Nanobody substitutions against a Desulfovibrio DUF488 family protein

The starting design is a 117-residue nanobody (VHH) that meets its target, a DUF488 family protein from Desulfovibrio, with its CDR loops and part of its framework. All structures and binding outcomes here come from computation, not measurement.

Target: MSIILHRVYEHCLPDADVRILVDRIWPRGIAKAAASWDVWLKDIAPSSELRKWFAHDRGKWNEFQKRYTAELDASGAPLVRLRELLAAHGTAVFLYAAKDQDCNNAVALKNYLESRP

Starting nanobody: EVQLVESGGGLVQTGGSLRLSCTASGSSTGVLYMGWYRQVPGTQYELVAGINRRGRIYYEDSVKGRFTISRDNAKNTLYLQMNSLKPEDTGMYYCAGRFKFQEPSSWGQGTQVTVSS

In silico complex, binder last:
């Protein structure tokens, strides 16, 4: 299983077996018919409360990862669904909208999954 | 540019069957991902079943054992055999596909499935 992270607004989208949007909020400026993802799995994303608290603040990155990990540990059907998609398709792209390509929910989600195969 | 046209929807009683078809036309060099999606008004699109370029298949939990996705490469047609239909399967069903050298994904116009109790 291979997970590639790609910002939804960047050019040259990776060619993978499945492309999954892992944000809770639909990316601004993209119509449904123009979407680059195969699946929108919004319920895997951090809660709205956690997202608003983090507000892309790098100073909160370590704590954000801890809180999001706790949300994922408590997650039911969304995590099961994501693991089934990954098992079925082998290679995946996680699409996200955040400008910070190092400290975002997709990075945290990938780290979570790779630490718990 | 690939166009997708769905057919096969209709009104059926609980326990009945329907077979949805999705025919791809236009210029294309290959399928990367295709899937069937459904939407109940006021809800988000749900991936029901998907198939990647290597033939690996994903099913949503609620349809496993009842629905079968398949492809006929010679006819450029994607099928969804829907058995043991339930009222909760009611919705607008869309075919969508991601094709080589074509962004964004192509979507059909949808076909209505209505399951009466």
């Amino acid at each position: 299983m291979s997970i590639i992270l790609h910002r939804v607004y960047e050019h040259c989208l990776p060619d993978a077996d499945v492309r999954i949007l892992v944000d809770r909020i639909w990316p601004r400026g993209i119509a449904k018919a123009a979407a680059s993802w195969d699946v929108w799995l919004k319920d895997i994303a951090p809660s709205s409360e956690l997202r608003k608290w983090f507000a892309h603040d790098r100073g909160k990155w370590n704590e954000f990862q801890k809180r999001y990990t706790a949300e994922l540990d408590a997650s039911g059907a969304p995590l099961v669904r994501l693991r089934e998609l990954l098992a079925a398709h082998g290679t995946a792209v996680f699409l996200y909208a955040a400008k910070d390509q190092d400290c975002n929910n997709a990075v945290a989600l990938k780290n979570y999954l790779e630490s718990r195969p | 540019e690939v166009q997708l046209v769905e057919s096969g929807g209709g009104l059926v009683q609980t326990g009945g069957s329907l077979r949805l078809s999705c025919t791809a036309s236009g210029s294309s060099t290959g399928v990367l991902y295709m899937g069937w999606y459904r939407q109940v008004p006021g809800t988000q699109y749900e991936l029901v079943a998907g198939i990647n370029r290597r033939g690996r298949i994903y099913y949503e939990d609620s349809v496993k054992g009842r629905f079968t996705i398949s492809r006929d490469n010679a006819k450029n047609t994607l099928y969804l055999q829907m058995n043991s239909l339930k009222p909760e399967d009611t919705g607008m069903y869309y075919c969508a596909g991601r094709f080589k050298f074509q962004e964004p994904s192509s979507w059909g116009q949808g076909t209505q499935v209505t399951v009466s109790s």

Numbering is sequential along each chain, not by an antibody scheme. Nanobody Y33, in CDR1, lies against target V18, D38 and H89. In CDR2, N52 hydrogen-bonds to target H89, while R53 and R54 form salt bridges with target D17. In CDR3, R98 pairs with target D38 and E103 with target R19. Each mutant is built on and compared with the working design, the best so far.

1. Q: How does N52M/R56S/R98Q, spanning CDR2 and CDR3, fare?
A: It is predicted to destabilize the complex severely, and no reliable pose emerges. N52 had hydrogen-bonded to target H89, R56 had skimmed the same area, and R98 had paired with target D38. Methionine lacks asparagine's polar group and glutamine lacks arginine's charge, but the blame cannot be assigned to any one substitution.

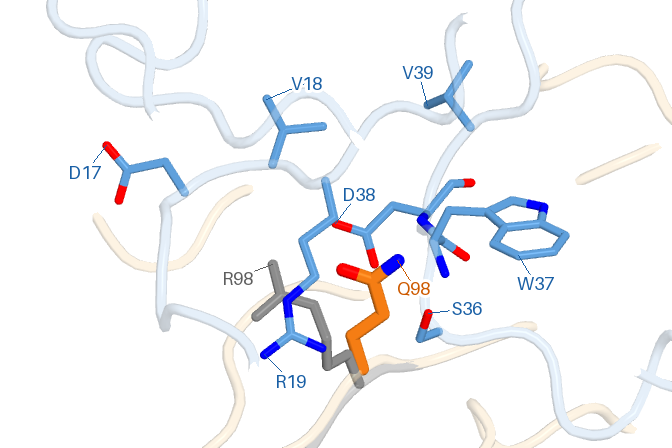
R98Q overlaid on the starting pose near target R19 and D38, with the old side chain gray, the new one orange and target residues blue. Here and below, any dashes link polar atoms that lie close in one sampled model; a bond that most other predictions lack is treated as absent in the text.

2. Q: What does Y33W do in CDR1?
A: The mutant ranks far lower, with no dependable pose. Tyrosine had fitted against target V18, D38 and H89 and hydrogen-bonded to the histidine. Tryptophan's double ring may be too bulky for that space.

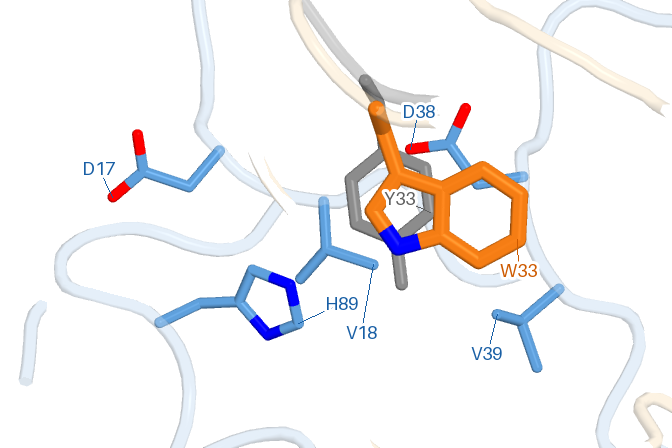
Y33W beside target V18, D38 and H89.

3. Q: What is the effect of F99P in CDR3?
A: It is predicted to be strongly deleterious, leaving the binding mode uncertain. F99 has no consistent contact with the target, so lost contacts do not explain this. Proline restricts the backbone and might distort the loop beside nanobody R98.

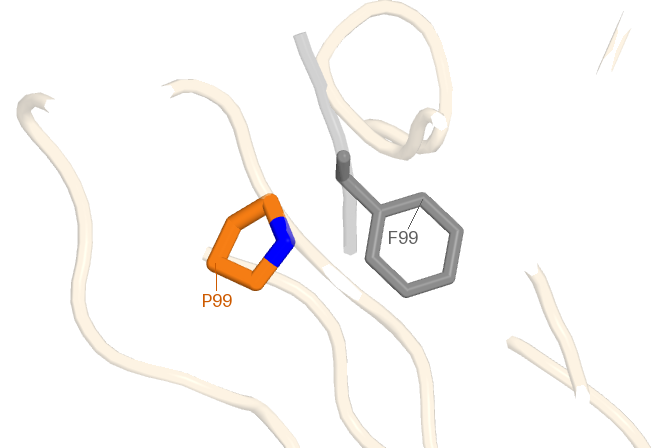
F99P overlaid on the starting pose, with no target residue near enough to draw.

4. Q: How does Y33T compare in CDR1?
A: It ranks far lower and yields no trustworthy pose. Threonine keeps a hydroxyl but is probably too short to cover target V18 and D38 or reach H89. Together with Y33W, this suggests that the site suits a single aromatic ring.

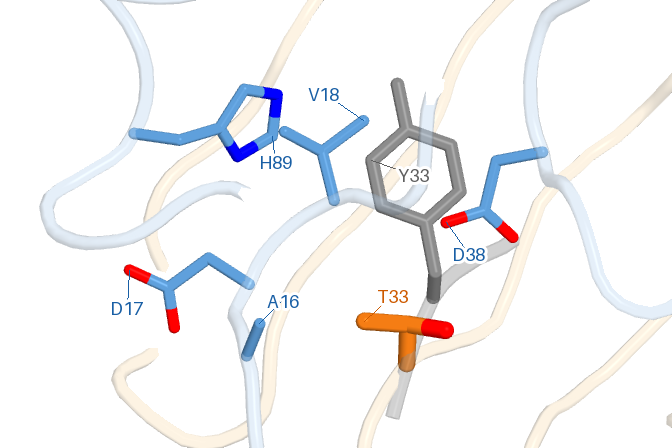
Y33T near target V18, D38 and H89.

5. Q: What follows from R56G in CDR2?
A: It is predicted to stabilize the complex and joins the working design. Arginine only grazed target A87, A88 and H89, and glycine still skims the latter two. Nanobody Y37 also stops packing against target D38. These contacts do not explain the gain, though glycine may let the loop turn more easily.

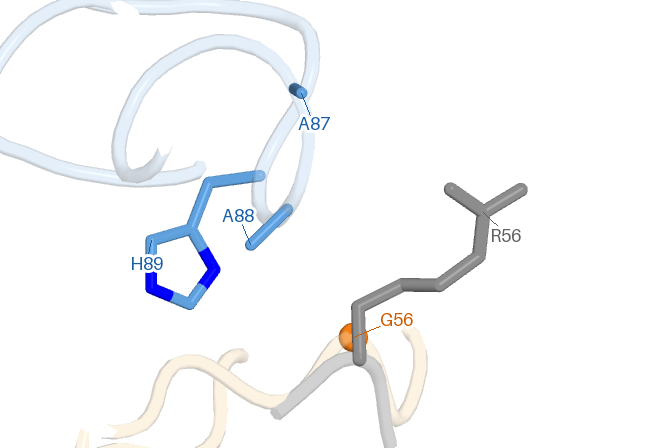
R56G next to target A87, A88 and H89.

6. Q: What happens with I57T in CDR2?
A: The substitution is predicted to be neutral and is not kept. Either side chain merely brushes target A88 and H89, so its polarity probably matters little. Elsewhere, nanobody Y37 regains target D38 and nanobody D61 pairs with target R81, while nanobody Y58 slips off target E84.

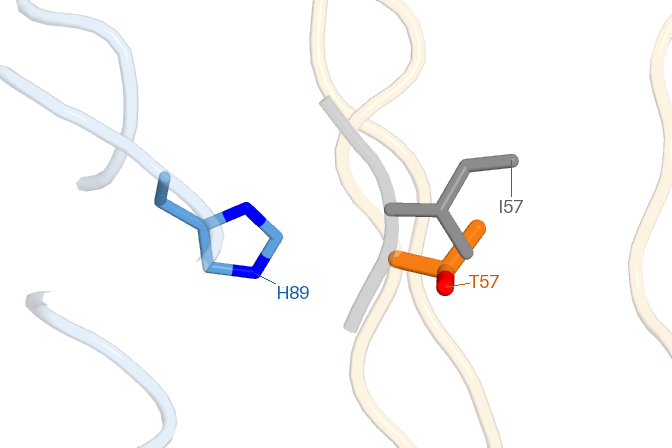
I57T near target H89.

7. Q: How does R98M perform in CDR3?
A: A large destabilization is predicted, with no convincing pose. Arginine had formed a salt bridge with target D38, hydrogen-bonded to the D15 backbone and lain along R19. Methionine is long but cannot replace those polar interactions, which apparently outweigh any repulsion from target R19.

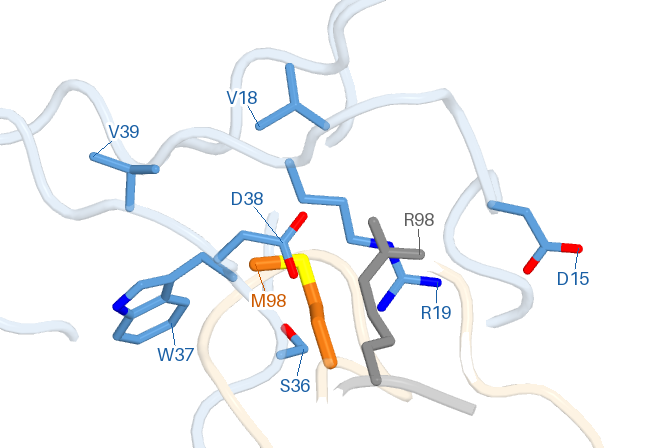
R98M overlaid on the working design's pose near target D15, R19 and D38.

8. Q: Where does N52S, in CDR2, rank?
A: It ranks higher and is carried forward. Like asparagine, serine rests against target D17 and H89 and hydrogen-bonds to H89, perhaps fitting more comfortably because it is smaller. Nanobody Y37 and Y58 also gain packing against target D38 and R81, respectively.

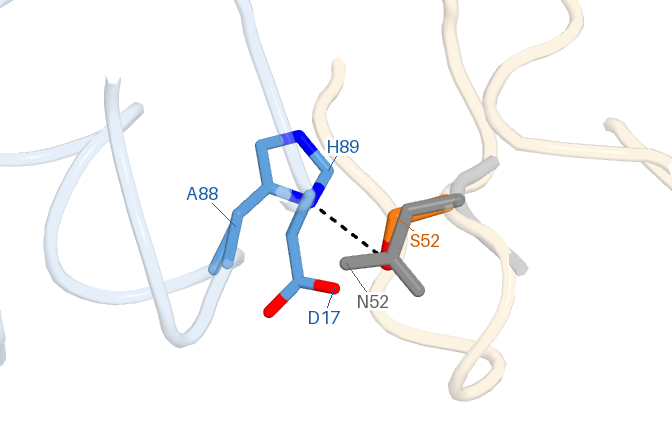
N52S with target D17, A88 and H89.

9. Q: What does Y58S/K100R/S105R do across CDR2 and CDR3?
A: The combination is predicted to be beneficial, and all three substitutions enter the working design. Y58 had lain against target R81, E84 and L85 and hydrogen-bonded to R81, whereas S58 hydrogen-bonds to target H89. R100, like the lysine, only grazes target D15. S105 scarcely met the target, but the longer R105 donates hydrogen bonds to the backbone of target A35 and W37. Elsewhere in the nanobody, Y33 lets go of target H89, Y37 loses its packing on target D38, and T43 gains a backbone hydrogen bond to target K32. The new polar contacts may help, but no substitution can be credited alone.

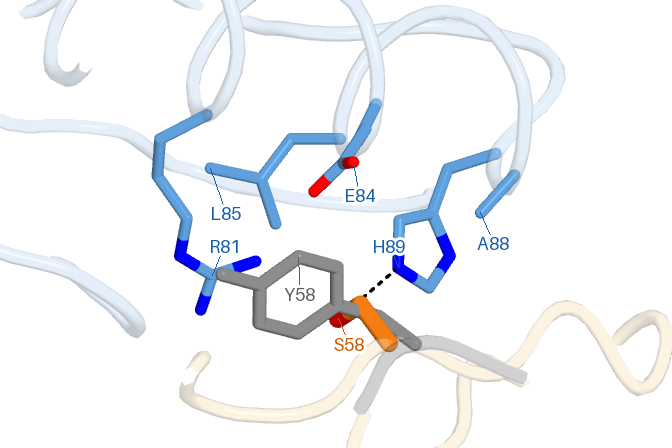
Y58S among target R81, E84, L85, A88 and H89.

10. Q: What is the outcome of S52P in CDR2?
A: It is predicted to destabilize the complex greatly. Proline loses serine's hydrogen bond and packing with target H89 and only skims D17. Nanobody T43 also loses its bond to target K32. The missing hydroxyl and a constrained backbone could both contribute.

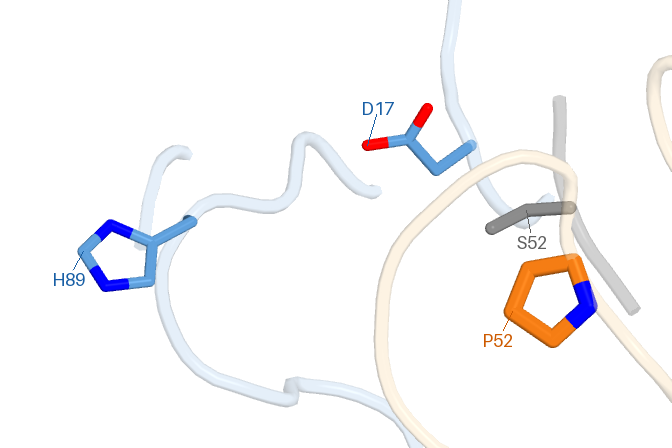
S52P beside target D17 and H89.

11. Q: What does I57T do in the current CDR2?
A: The ranking is essentially unchanged, so isoleucine stays. Both residues make only glancing contact with target A88 and H89, again suggesting a tolerant position. The bond from nanobody T43 to target K32 disappears without evident cost.

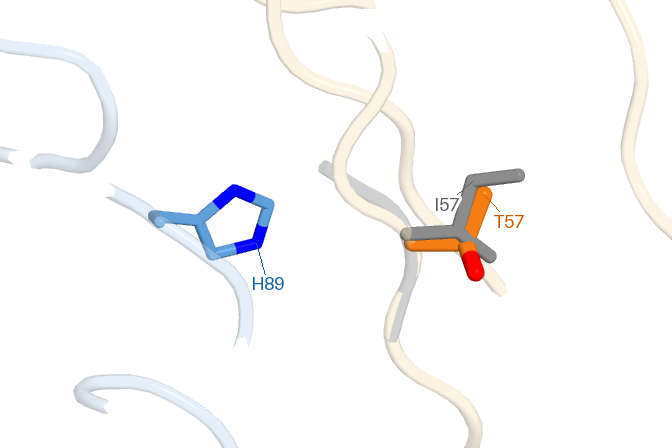
I57T alongside target H89.

12. Q: How does S52I fare in CDR2?
A: The mutant ranks far lower. Isoleucine still packs against target D17 and H89 but cannot make serine's hydrogen bond to H89. Nanobody T43 and R105 also lose their bonds to target K32 and A35, respectively. The variants at position 52 point to a need for a small, polar side chain.

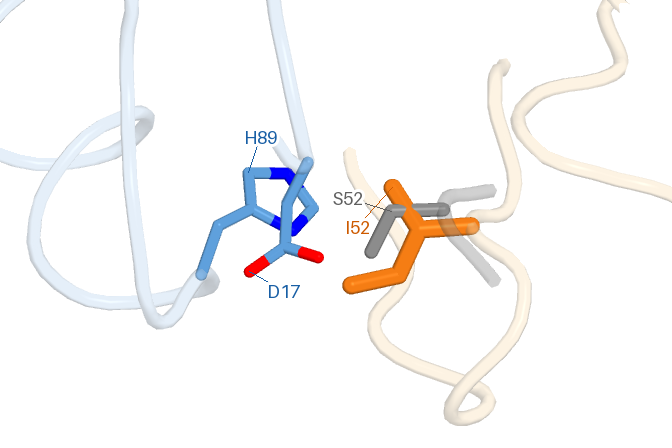
S52I with target D17 and H89.

13. Q: What comes of Y33F in CDR1?
A: Stabilization is predicted, and F33 joins the working design. Phenylalanine keeps tyrosine's packing against target V18 and D38, although nanobody T43 loses its bond to target K32. The tyrosine had already stopped hydrogen-bonding to target H89, so removing its hydroxyl may avoid burying an unpartnered polar group. That benefit might not apply in the starting design.

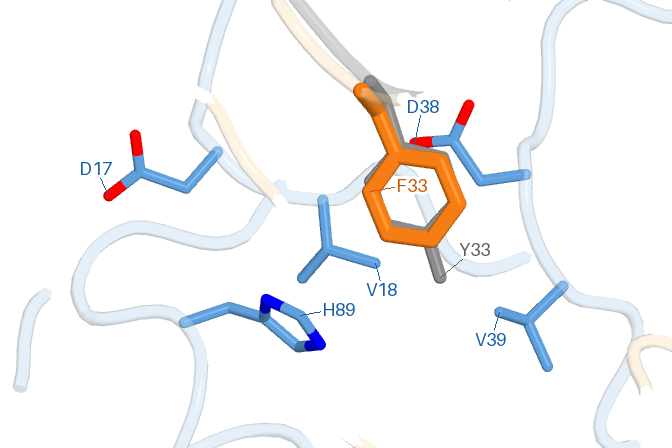
Y33F near target V18, D38 and H89.

14. Q: How does F33Y/I57T/S58F, in CDR1 and CDR2, compare?
A: It ranks lower. Y33 adds contact with target H89 to the ring's existing packing, and T57 remains peripheral. F58 trades serine's hydrogen bond to target H89 for packing against R81 and L85. Nanobody R54 gains packing on target D17, but nanobody S52 loses hold of H89. Losing hydrogen bonds to that histidine is a plausible cause, though the substitutions' effects cannot be separated.

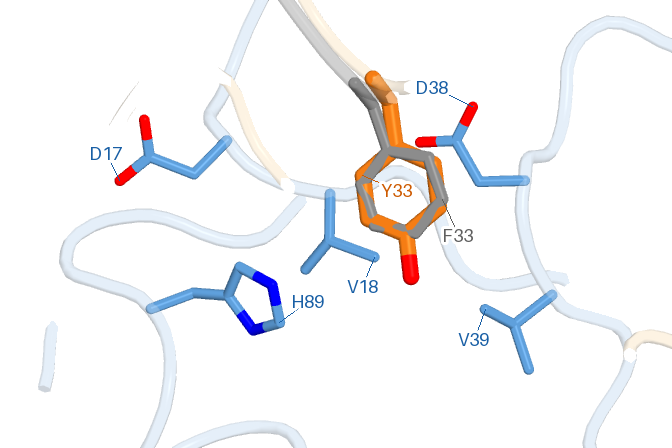
F33Y beside target V18, D38 and H89.

15. Q: What is the effect of L32M/G50R/R98F, with a substitution in each CDR?
A: It is predicted to be highly deleterious, and no credible pose is found. L32 had rested on target D15, G50 had skirted target H89, and R98 had bonded to target D38 and the backbone of D15 and A16. Phenylalanine cannot make those bonds, and arginine at position 50 may crowd H89, but neither effect is isolated.

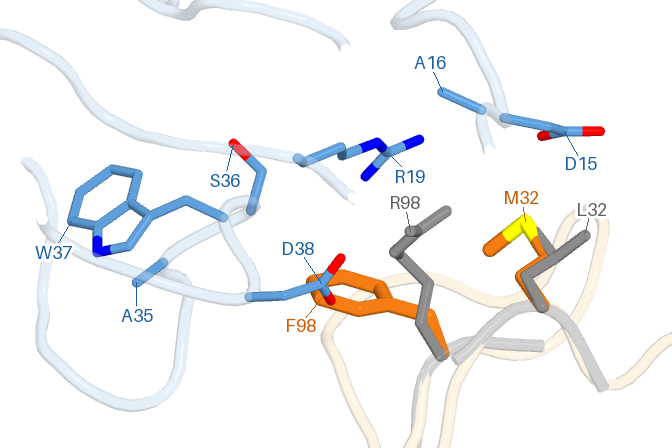
R98F and L32M overlaid on the working design's pose near target D15, A16, R19 and D38.

16. Q: What does R98N do in CDR3?
A: It is predicted to destabilize the complex. Asparagine hydrogen-bonds to target D38 but loses arginine's salt bridge and its contacts with D15, A16 and R19. Nanobody R105 now pairs with target D38 and touches S36, giving up its bond to A35. Nanobody L32 leaves target D15, while nanobody T43 bonds to target K32. Partial compensation at D38 may be why the drop is smaller than with methionine.

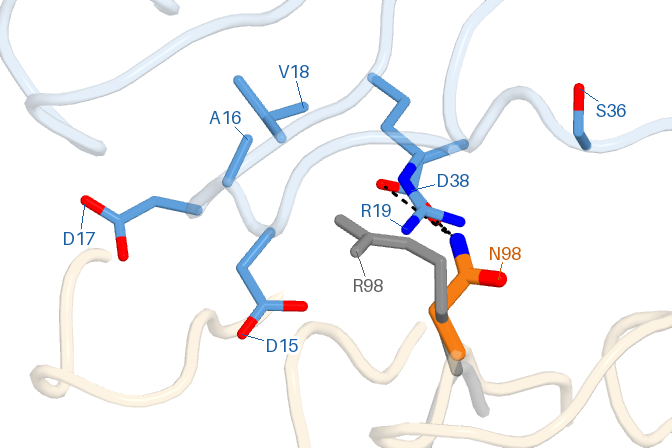
R98N near target D15, A16, R19 and D38.

17. Q: What happens with Y59I in CDR2?
A: The predicted effect is neutral, and tyrosine is retained. Y59 makes a backbone hydrogen bond with target R81, whereas isoleucine has no lasting target contact. That bond appears to contribute little.

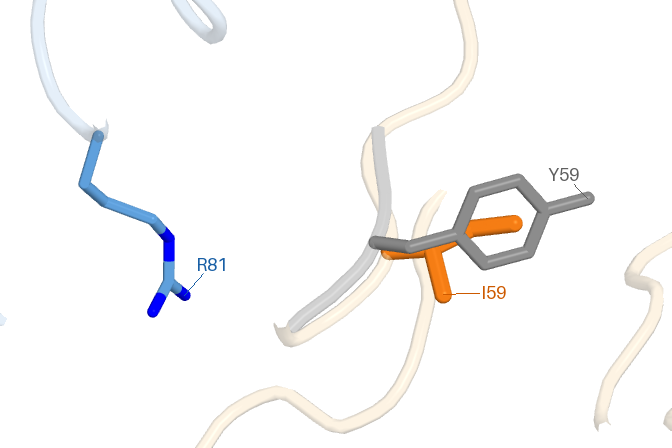
Y59I near target R81.

The best design carries Y33F/N52S/R56G/Y58S/K100R/S105R. It ranks far higher than the starting design, and its interface is predicted with confidence.

Final nanobody: EVQLVESGGGLVQTGGSLRLSCTASGSSTGVLFMGWYRQVPGTQYELVAGISRRGGISYEDSVKGRFTISRDNAKNTLYLQMNSLKPEDTGMYYCAGRFRFQEPRSWGQGTQVTVSS

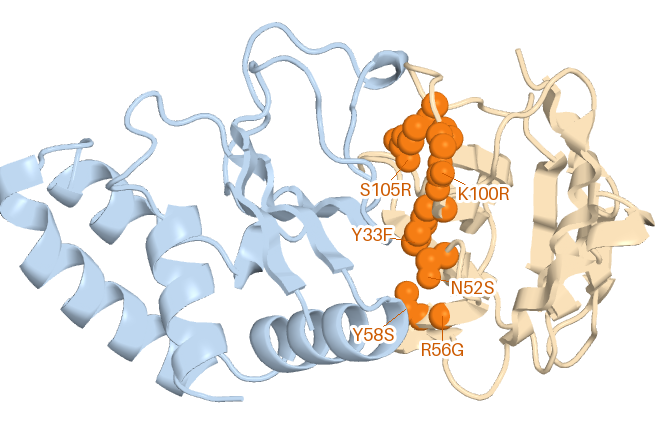
The final complex, with the target pale blue, the nanobody pale orange and the side chains that differ from the start as orange spheres.

Against this target, the predictions favor a single aromatic ring at nanobody position 33, packed against target V18 and D38, with phenylalanine preferred once tyrosine's hydroxyl has no partner. They favor a small, polar residue at 52 that hydrogen-bonds to target H89, and arginine at 98 to reach both target D38 and the backbone of D15 and A16. Glycine is preferred to arginine at 56.

Nanobody S58, R100 and R105 are favored as a set, and in the final model they engage target H89, D15 and the A35 and W37 backbone, respectively. Nanobody R53 and R54 pair with target D17, and nanobody E103 with target R19, although these positions are not varied. Positions 57 and 59 tolerate the substitutions tried. The predictions argue against tryptophan or threonine at 33, proline or isoleucine at 52, uncharged replacements at 98, and proline at 99.